Designing a minibinder against a lipoyl-binding domain

The target is a lipoyl-binding domain-containing protein from Sphingomonadaceae: MSSTEIRVPDGIADEETEIVVANWLVDEGDHVDADDVVCELMVTKVTFEVPAPASGVLQQRASVEDIVAVGDLLGVIVAE

The starting design is a minibinder of 65 residues: SVKRRKAAVRALNVEALYLLFQKGATDENRALFRGFNGEAQALAKQGRFDEAEQAYEDFVRRLFQ

A model of the two together, with the target as the first chain:
């Protein structure tokens, strides 16, 4: 059984700028295909799209409005 | 178009969240955002885009009252 973690990418914010989870585009427990956009992160007022790294069922592990850092766990995709 | 209406709601979601953190993301303000954001997202899924946009506008009004 395989699962793939979705983590906050580096290179989207300077050290002093907060990264905030702005939106989940896929609901908890729904199927995603690899490269589907699943989450948006906000840096100041600019959004960055986070693609699914694999196909499977999404588990959300961060919530909208959470402050997150590079490498933080956003979600998990569980292979079907 | 539905695509343009969904994009407009997403833009208001980002604006509302930005303003939350500008004003101060206190427990009270976060709870206010969660209520209006949940309502707006549910309305948008039903295609009720004007109501979804109004919900974000209402949040902003309450945040800065």
């Amino acid at each position: 059984m395989s699962s793939t973690e979705i983590r906050v990418p580096d290179g989207i914010a300077d050290e002093e700028t907060e990264i905030v989870v702005a939106n989940w585009l896929v609901d908890e427990g729904d199927h995603v295909d690899a490269d589907d956009v699943v989450c948006e992160l906000m840096v100041t007022k600019v959004t960055f799209e986070v693609p699914a790294p694999a196909s499977g069922v999404l588990q959300q592990r961060a919530s909208v409005e959470d402050i997150v850092a590079v490498g933080d766990l956003l979600g998990v995709i569980v292979a079907e | 178009s539905v695509k343009r209406r969904k994009a407009a709601v997403r833009a208001l979601n980002v604006e509302a969240l930005y303003l939350l953190f500008q004003k101060g993301a206190t427990d009270e303000n976060r709870a206010l955002f969660r209520g209006f954001n949940g309502e707006a997202q549910a309305l948008a899924k039903q295609g009720r885009f004007d109501e979804a946009e109004q919900a974000y506008e209402d949040f902003v009004r309450r945040l800065f009252q």

The site combines strands and loops of the target. It offers nonpolar side chains (Val20, Ala22, Met42, Val64, Ile67), acidic ones (including Asp27, Glu40 and Glu65) and the basic Lys45. The binder faces it with helices 1 and 2. Every structure and outcome described here is a computational prediction, not a measurement. Each step is compared with the reference, the best design so far, which is initially the starting design. All substitutions are in the binder.

Step 1. Asn37 to Phe is predicted to strengthen binding greatly. In helix 2, Asn37 only grazes target Val64, whereas the phenyl ring rests against it, probably giving that nonpolar side chain better cover. Other contacts move too: binder Arg10 and Asn13 gain hydrogen bonds to target Asn23, while binder Asn13 and Arg30 lose theirs to the backbone of target Ala22 and Glu65, respectively. This variant becomes the reference.

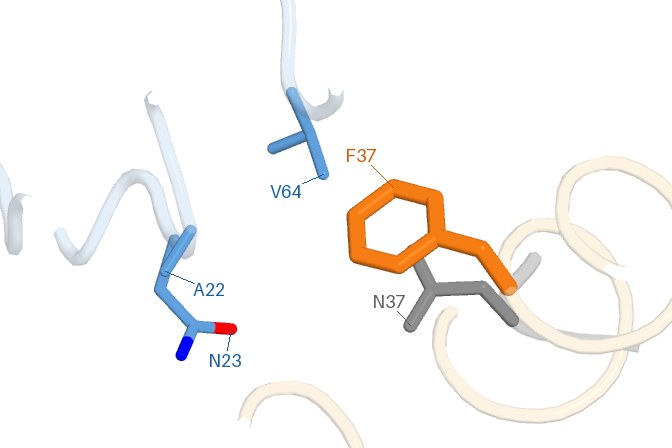
Asn37 to Phe near target Ala22, Asn23 and Val64, with the old side chain in gray, the new one in orange and target residues in blue. Here and below, any dashes link polar atoms that lie close in one sampled model; some don't hold up in repeat predictions, and the text doesn't count them.

Step 2. Arg30 to Gln is predicted to weaken binding. In helix 2, Arg30 lies against target Glu65 and forms a salt bridge with it. Glutamine keeps the packing but offers a neutral hydrogen bond instead, which suggests that positive charge is useful beside this acid. The reference is unchanged.

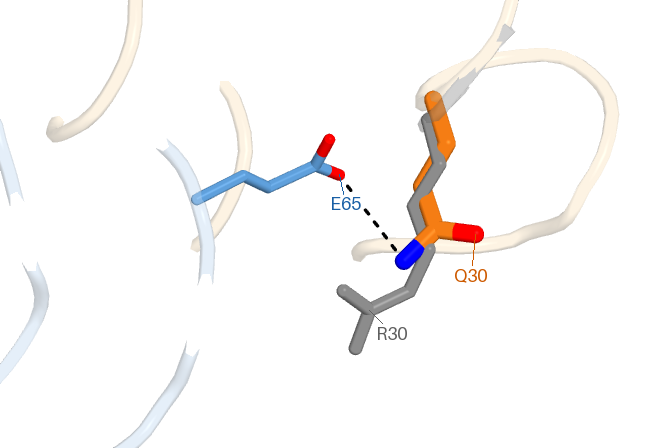
Arg30 to Gln beside target Glu65.

Step 3. Leu17 to Ala with Phe33 to Val is predicted to diminish binding sharply. In the reference, Leu17 of helix 1 contacts target Val20, Ala22, Met42 and Glu65, and Phe33 contacts target Val64 and Glu65. The variant cannot be placed reliably on the target. Shrinking both side chains may leave too little nonpolar contact, though their effects cannot be separated.

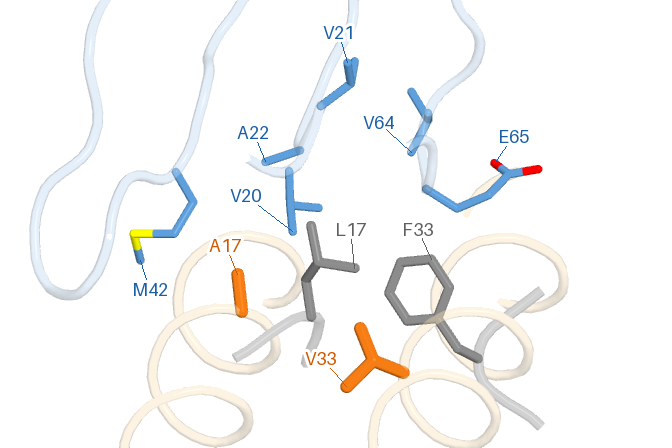
Leu17 to Ala and Phe33 to Val, with target Val20, Ala22, Met42, Val64 and Glu65.

Step 4. Phe21 to Arg with Phe33 to Tyr is predicted to boost binding. Near the end of helix 1, Arg21 keeps the phenylalanine's packing on target Val20 and Ile67 and adds a salt bridge to target Glu18. Tyr33 stays against target Glu65 but leaves Val64. Binder Asn13 regains its hydrogen bond to the target Ala22 backbone, while binder Leu17 loses target Val20 and binder Arg30 loses its salt bridge. Arginine's long stem and charged tip plausibly suit this mixed patch, but the credit belongs to the pair. Both substitutions join Phe37 in the new reference.

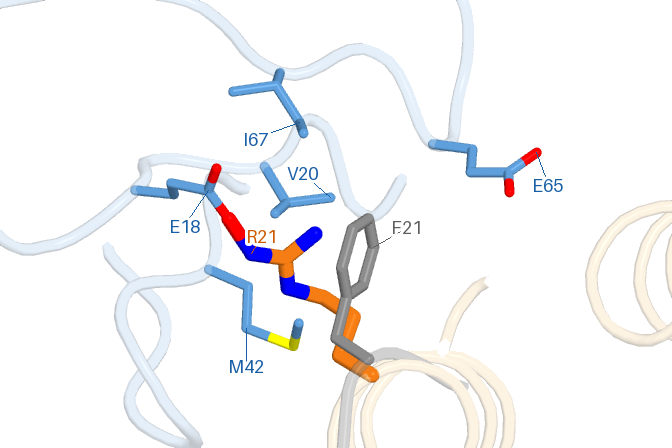
Phe21 to Arg, with target Glu18, Val20, Met42, Glu65 and Ile67.

Step 5. Asn13 to Thr brings a large predicted weakening of binding. From helix 1, Asn13 hydrogen-bonds to target Asn23 and the backbone of Ala22, and threonine keeps only the Asn23 bond. Among other shifts, binder Arg10 loses its backbone hydrogen bond to target Asn23. The shorter, branched side chain probably cannot span this stretch of strand as the amide does.

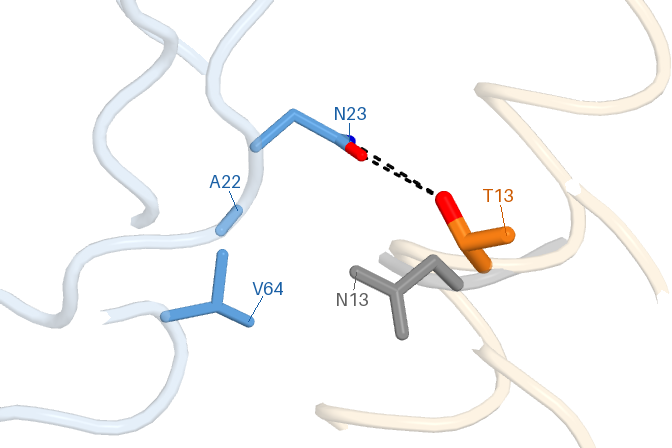
Asn13 to Thr, with target Ala22, Asn23 and Val64.

Step 6. Replacing binder Lys45 with Phe is predicted to diminish binding. This helix 2 lysine forms a salt bridge with target Asp27, whereas phenylalanine finds no lasting contact. The lost charge pair is the likely cost.

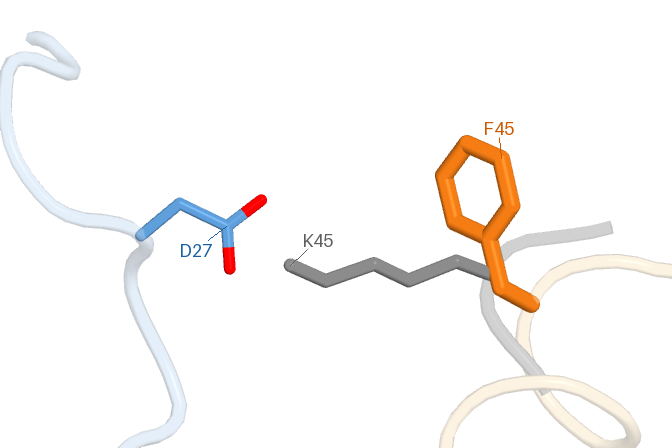
Binder Lys45 to Phe near target Asp27.

Step 7. Val14 to Gly with Leu20 to Asp is predicted to weaken binding severely. In the reference, Val14 sits against target Met42 and Thr47, and Leu20 only brushes target Glu65. No dependable arrangement emerges for the variant. Glycine removes packing and may loosen helix 1, while aspartate brings negative charge near an acid. Either could be responsible.

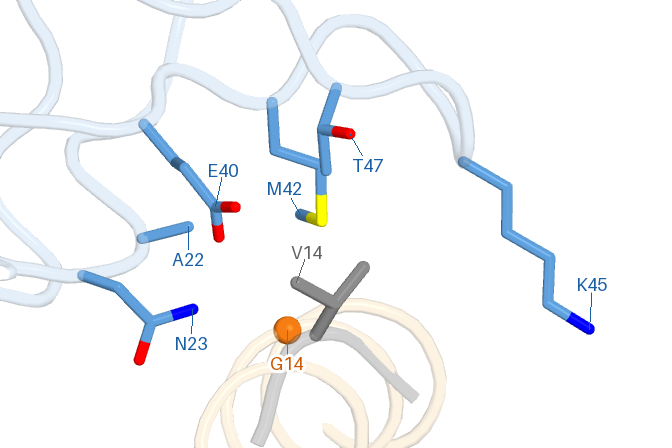
Val14 to Gly, overlaid on the reference pose, with target Met42, Thr47 and neighboring residues.

Step 8. With Tyr18 to Glu and Phe37 to Ile, binding is predicted to weaken markedly. The reference has Tyr18 of helix 1 against target Met42, Thr44 and Lys45, and Phe37 against target Val64. The variant's position is too uncertain to assign contacts. Losing both broad rings may remove too much packing surface, but neither substitution is isolated.

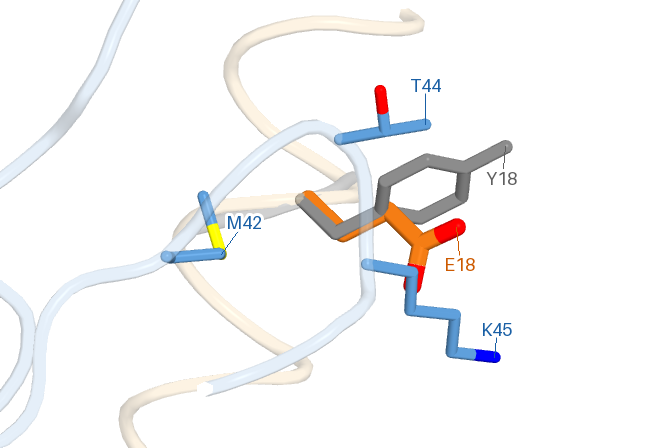
Tyr18 to Glu, overlaid on the reference pose, with target Met42, Thr44 and Lys45.

Step 9. Changing binder Lys45 to Glu is predicted to weaken binding. The salt bridge to target Asp27 disappears and glutamate makes no stable contact, although binder Leu17 recovers target Val20. Since phenylalanine also fares worse here, the missing positive charge could explain both results without invoking repulsion.

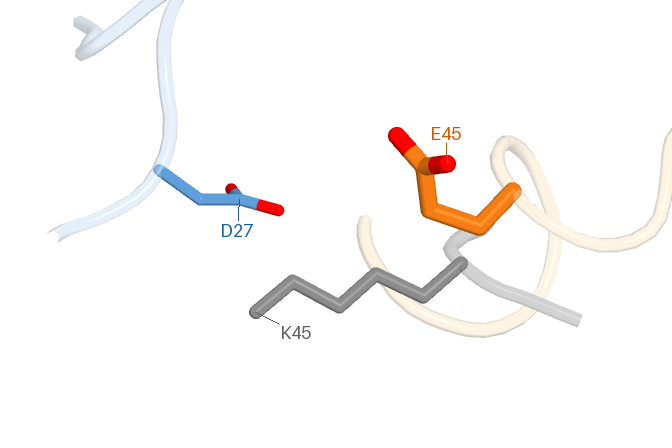
Binder Lys45 to Glu near target Asp27.

Step 10. Tyr18 to Asp with binder Lys45 to Arg is predicted to diminish binding. Arginine preserves the salt bridge to target Asp27. Asp18 still touches target Lys45 but gives up Met42 and Thr44, and binder Arg21 loses target Glu18 and Val20. The lost contacts point toward position 18, though arginine at 45 is not tested alone.

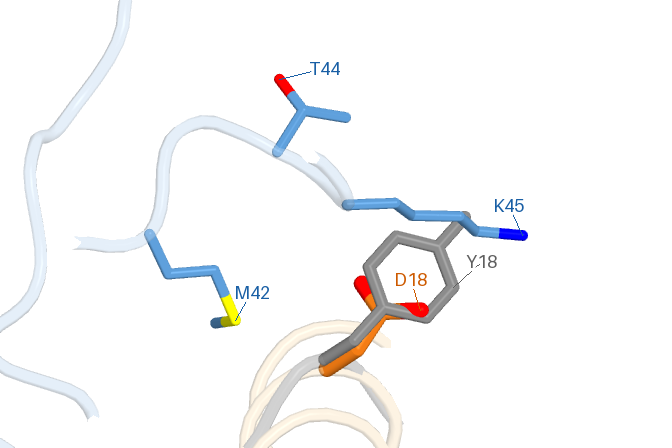
Tyr18 to Asp, with target Met42, Thr44 and Lys45.

Step 11. Leu17 to Phe is predicted to diminish binding greatly. Leucine nestles among target Ala22, Met42 and Glu65, and with phenylalanine the binder has no well-defined placement. Both residues are nonpolar, so the likely difficulty is shape: a larger, rigid ring may not fit here.

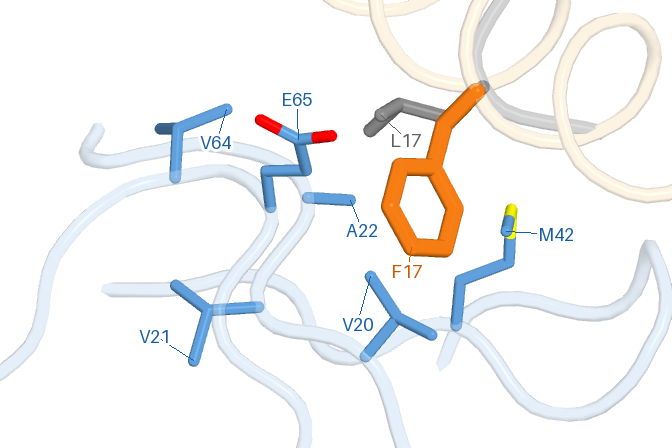
Leu17 to Phe, overlaid on the reference pose, with target Val20, Ala22, Met42 and Glu65.

Step 12. Together, Arg21 to Tyr and Arg34 to Lys are predicted to weaken binding substantially. Tyr21 keeps target Val20 and hydrogen-bonds to the backbone of Glu65, but loses Ile67 and the Glu18 salt bridge. In helix 2, Lys34 retains the salt bridge to target Glu65. Binder Asn13 also loses its bond to the target Ala22 backbone. The losses at position 21 offer a plausible explanation, but lysine may contribute.

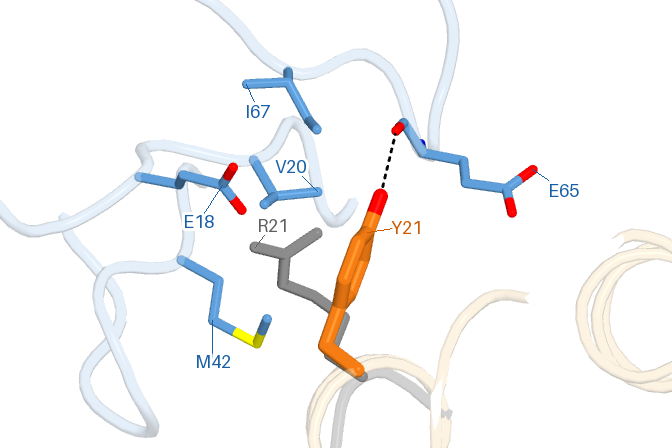
Arg21 to Tyr, with target Glu18, Val20, Glu65 and Ile67.

Step 13. Tyr18 to Gln is predicted to diminish binding. Glutamine remains against target Met42 but no longer reaches Thr44 or Lys45. This step isolates position 18 and suggests that the ring's breadth matters, which also fits the variants carrying glutamate or aspartate there.

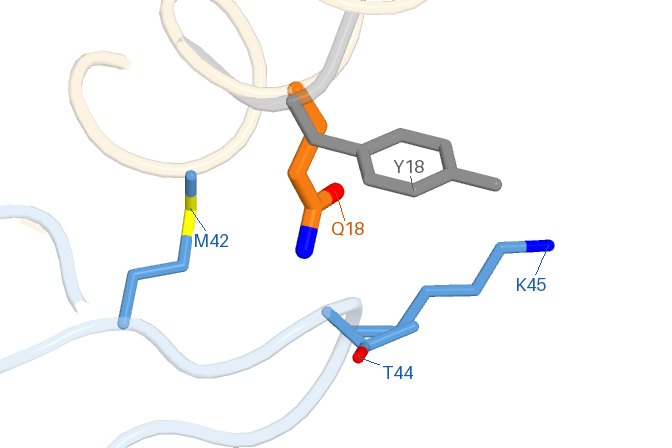
Tyr18 to Gln, with target Met42, Thr44 and Lys45.

Step 14. For Arg34 to Tyr, binding is predicted to weaken greatly. Tyrosine replaces the salt bridge to target Glu65 with packing and hydrogen bonds to that residue and the backbone of Val64. Binder Arg30 regains its own bridge to target Glu65, while binder Asn13 loses the target Ala22 backbone. The new contacts apparently do not make up for the lost ones.

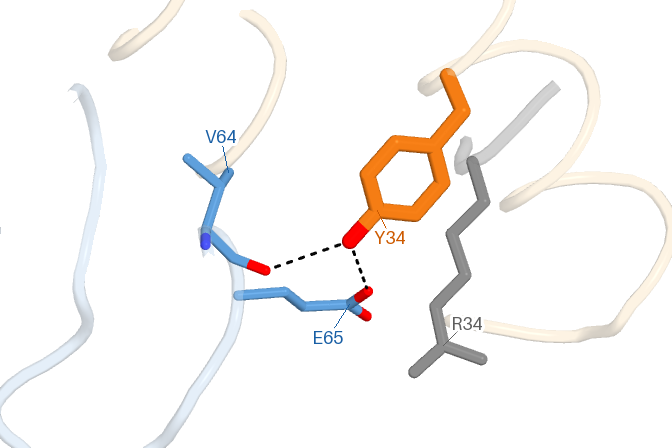
Arg34 to Tyr beside target Val64 and Glu65.

Step 15. Arg21 to Pro is predicted to diminish binding severely. The contacts with target Glu18, Val20 and Ile67 vanish, proline holds no persistent contact, and the binder shifts on the target. Proline lacks both the reach of arginine and a backbone NH, so it may also distort helix 1.

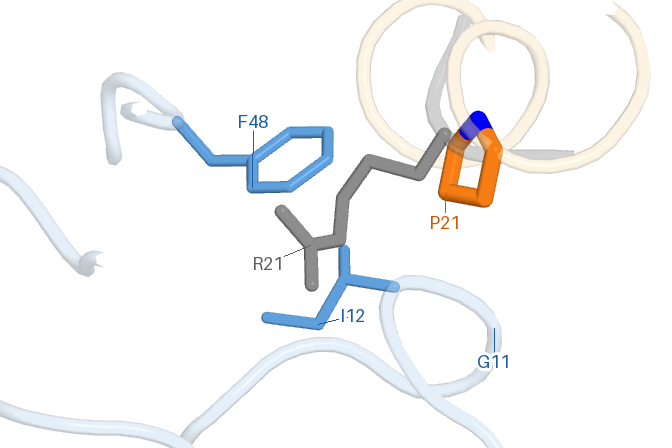
Arg21 to Pro, with the old binder overlaid on the new pose and target Gly11, Ile12 and Phe48 drawn.

Step 16. Combining Leu17 to Phe with Phe37 to Leu is predicted to weaken binding sharply. The reference contacts of Leu17 with target Ala22, Met42 and Glu65, and of Phe37 with target Val64, give way to an uncertain placement. Phe17 alone does the same in step 11, so we learn little about Leu37 except that it provides no rescue.

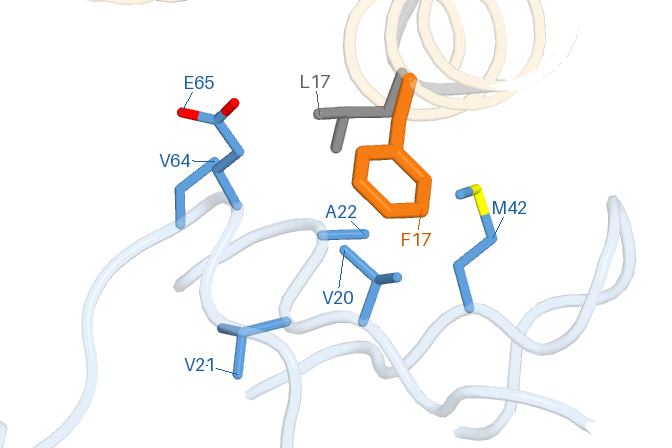
Leu17 to Phe, overlaid on the reference pose, with target Ala22, Met42, Val64 and Glu65.

Step 17. Arg10 to Leu is predicted to weaken binding. At this helix 1 position, leucine preserves the packing on target Asn23 and Leu25 and the backbone hydrogen bond to Asn23. Only the salt bridge to target Glu40 goes, making charge the probable reason.

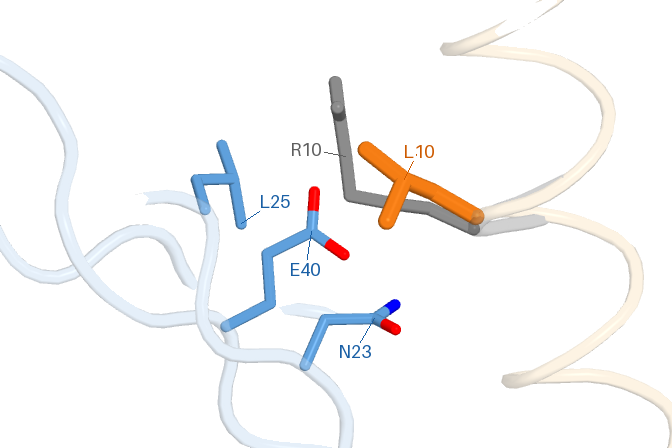
Arg10 to Leu, with target Asn23, Leu25 and Glu40.

Step 18. Leu20 to Phe with Tyr33 to Arg is predicted to diminish binding considerably. Phe20 presses on target Glu65, which leucine hardly reaches, and Arg33 adds a salt bridge there while keeping tyrosine's packing. Binder Arg30 also bridges to target Glu65, and binder Arg10 to target Glu49. However, Arg10 loses its hold on target Asn23, and binder Asn13 loses the target Ala22 backbone. Crowding around Glu65 may pull helix 1 out of register, though neither substitution can be blamed alone.

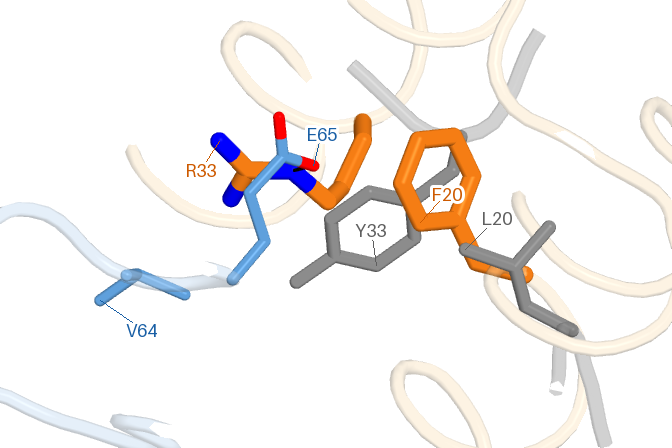
Tyr33 to Arg and Leu20 to Phe, with target Val64 and Glu65.

Step 19. Leu17 to Asp is predicted to weaken binding drastically. Leucine's packing on target Ala22, Met42 and Glu65 is replaced by no trustworthy binding arrangement. A short, charged side chain probably suits neither the nonpolar surface nor the neighboring acid. Together with the alanine and phenylalanine variants, this suggests a need for both nonpolar character and moderate size.

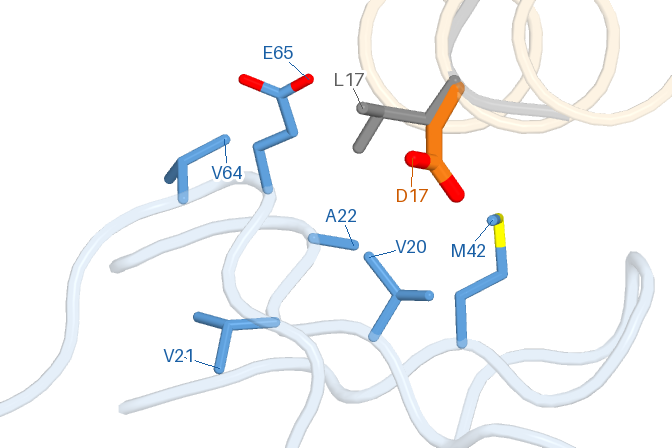
Leu17 to Asp, overlaid on the reference pose, with target Val20, Ala22, Met42 and Glu65.

The best design overall is the reference from step 4, carrying Phe21 to Arg, Phe33 to Tyr and Asn37 to Phe. Its interface is modelled with confidence, and it is predicted to bind far more strongly than the starting design.

Its sequence is: SVKRRKAAVRALNVEALYLLRQKGATDENRALYRGFFGEAQALAKQGRFDEAEQAYEDFVRRLFQ

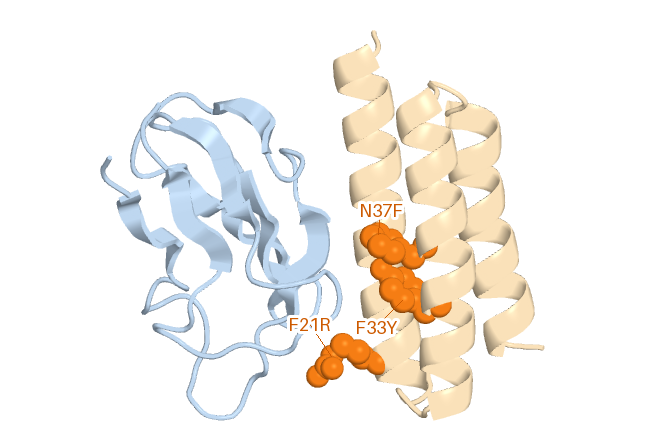
The final complex, with the target in pale blue, the binder in pale orange and the side chains that differ from the start as orange spheres.

For this target, the predictions favor close-fitting nonpolar contacts. On the binder, that means leucine at 17 against target Ala22 and Met42, a broad ring at 18 across target Met42, Thr44 and Lys45, and phenylalanine at 37 on target Val64. Asparagine is favored at 13, where it bonds to target Asn23 and the Ala22 backbone. Binder Val14 and Tyr33 add packing, although neither is changed alone.

Around these contacts, the predictions favor positive side chains facing the target's acids: binder Arg10 with Glu40, Arg21 with Glu18, Arg34 with Glu65 and Lys45 with Asp27. Binder Arg30 is also preferred to glutamine beside target Glu65. Binder Glu15 pairs with target Lys45 but remains untested.

The predictions disfavor a bulky or acidic residue at 17, smaller polar residues at 18, threonine at 13, proline at 21 and removal of those positive charges. They also caution against piling contacts onto target Glu65 when helix 1 loses its hydrogen bonds to the target in exchange.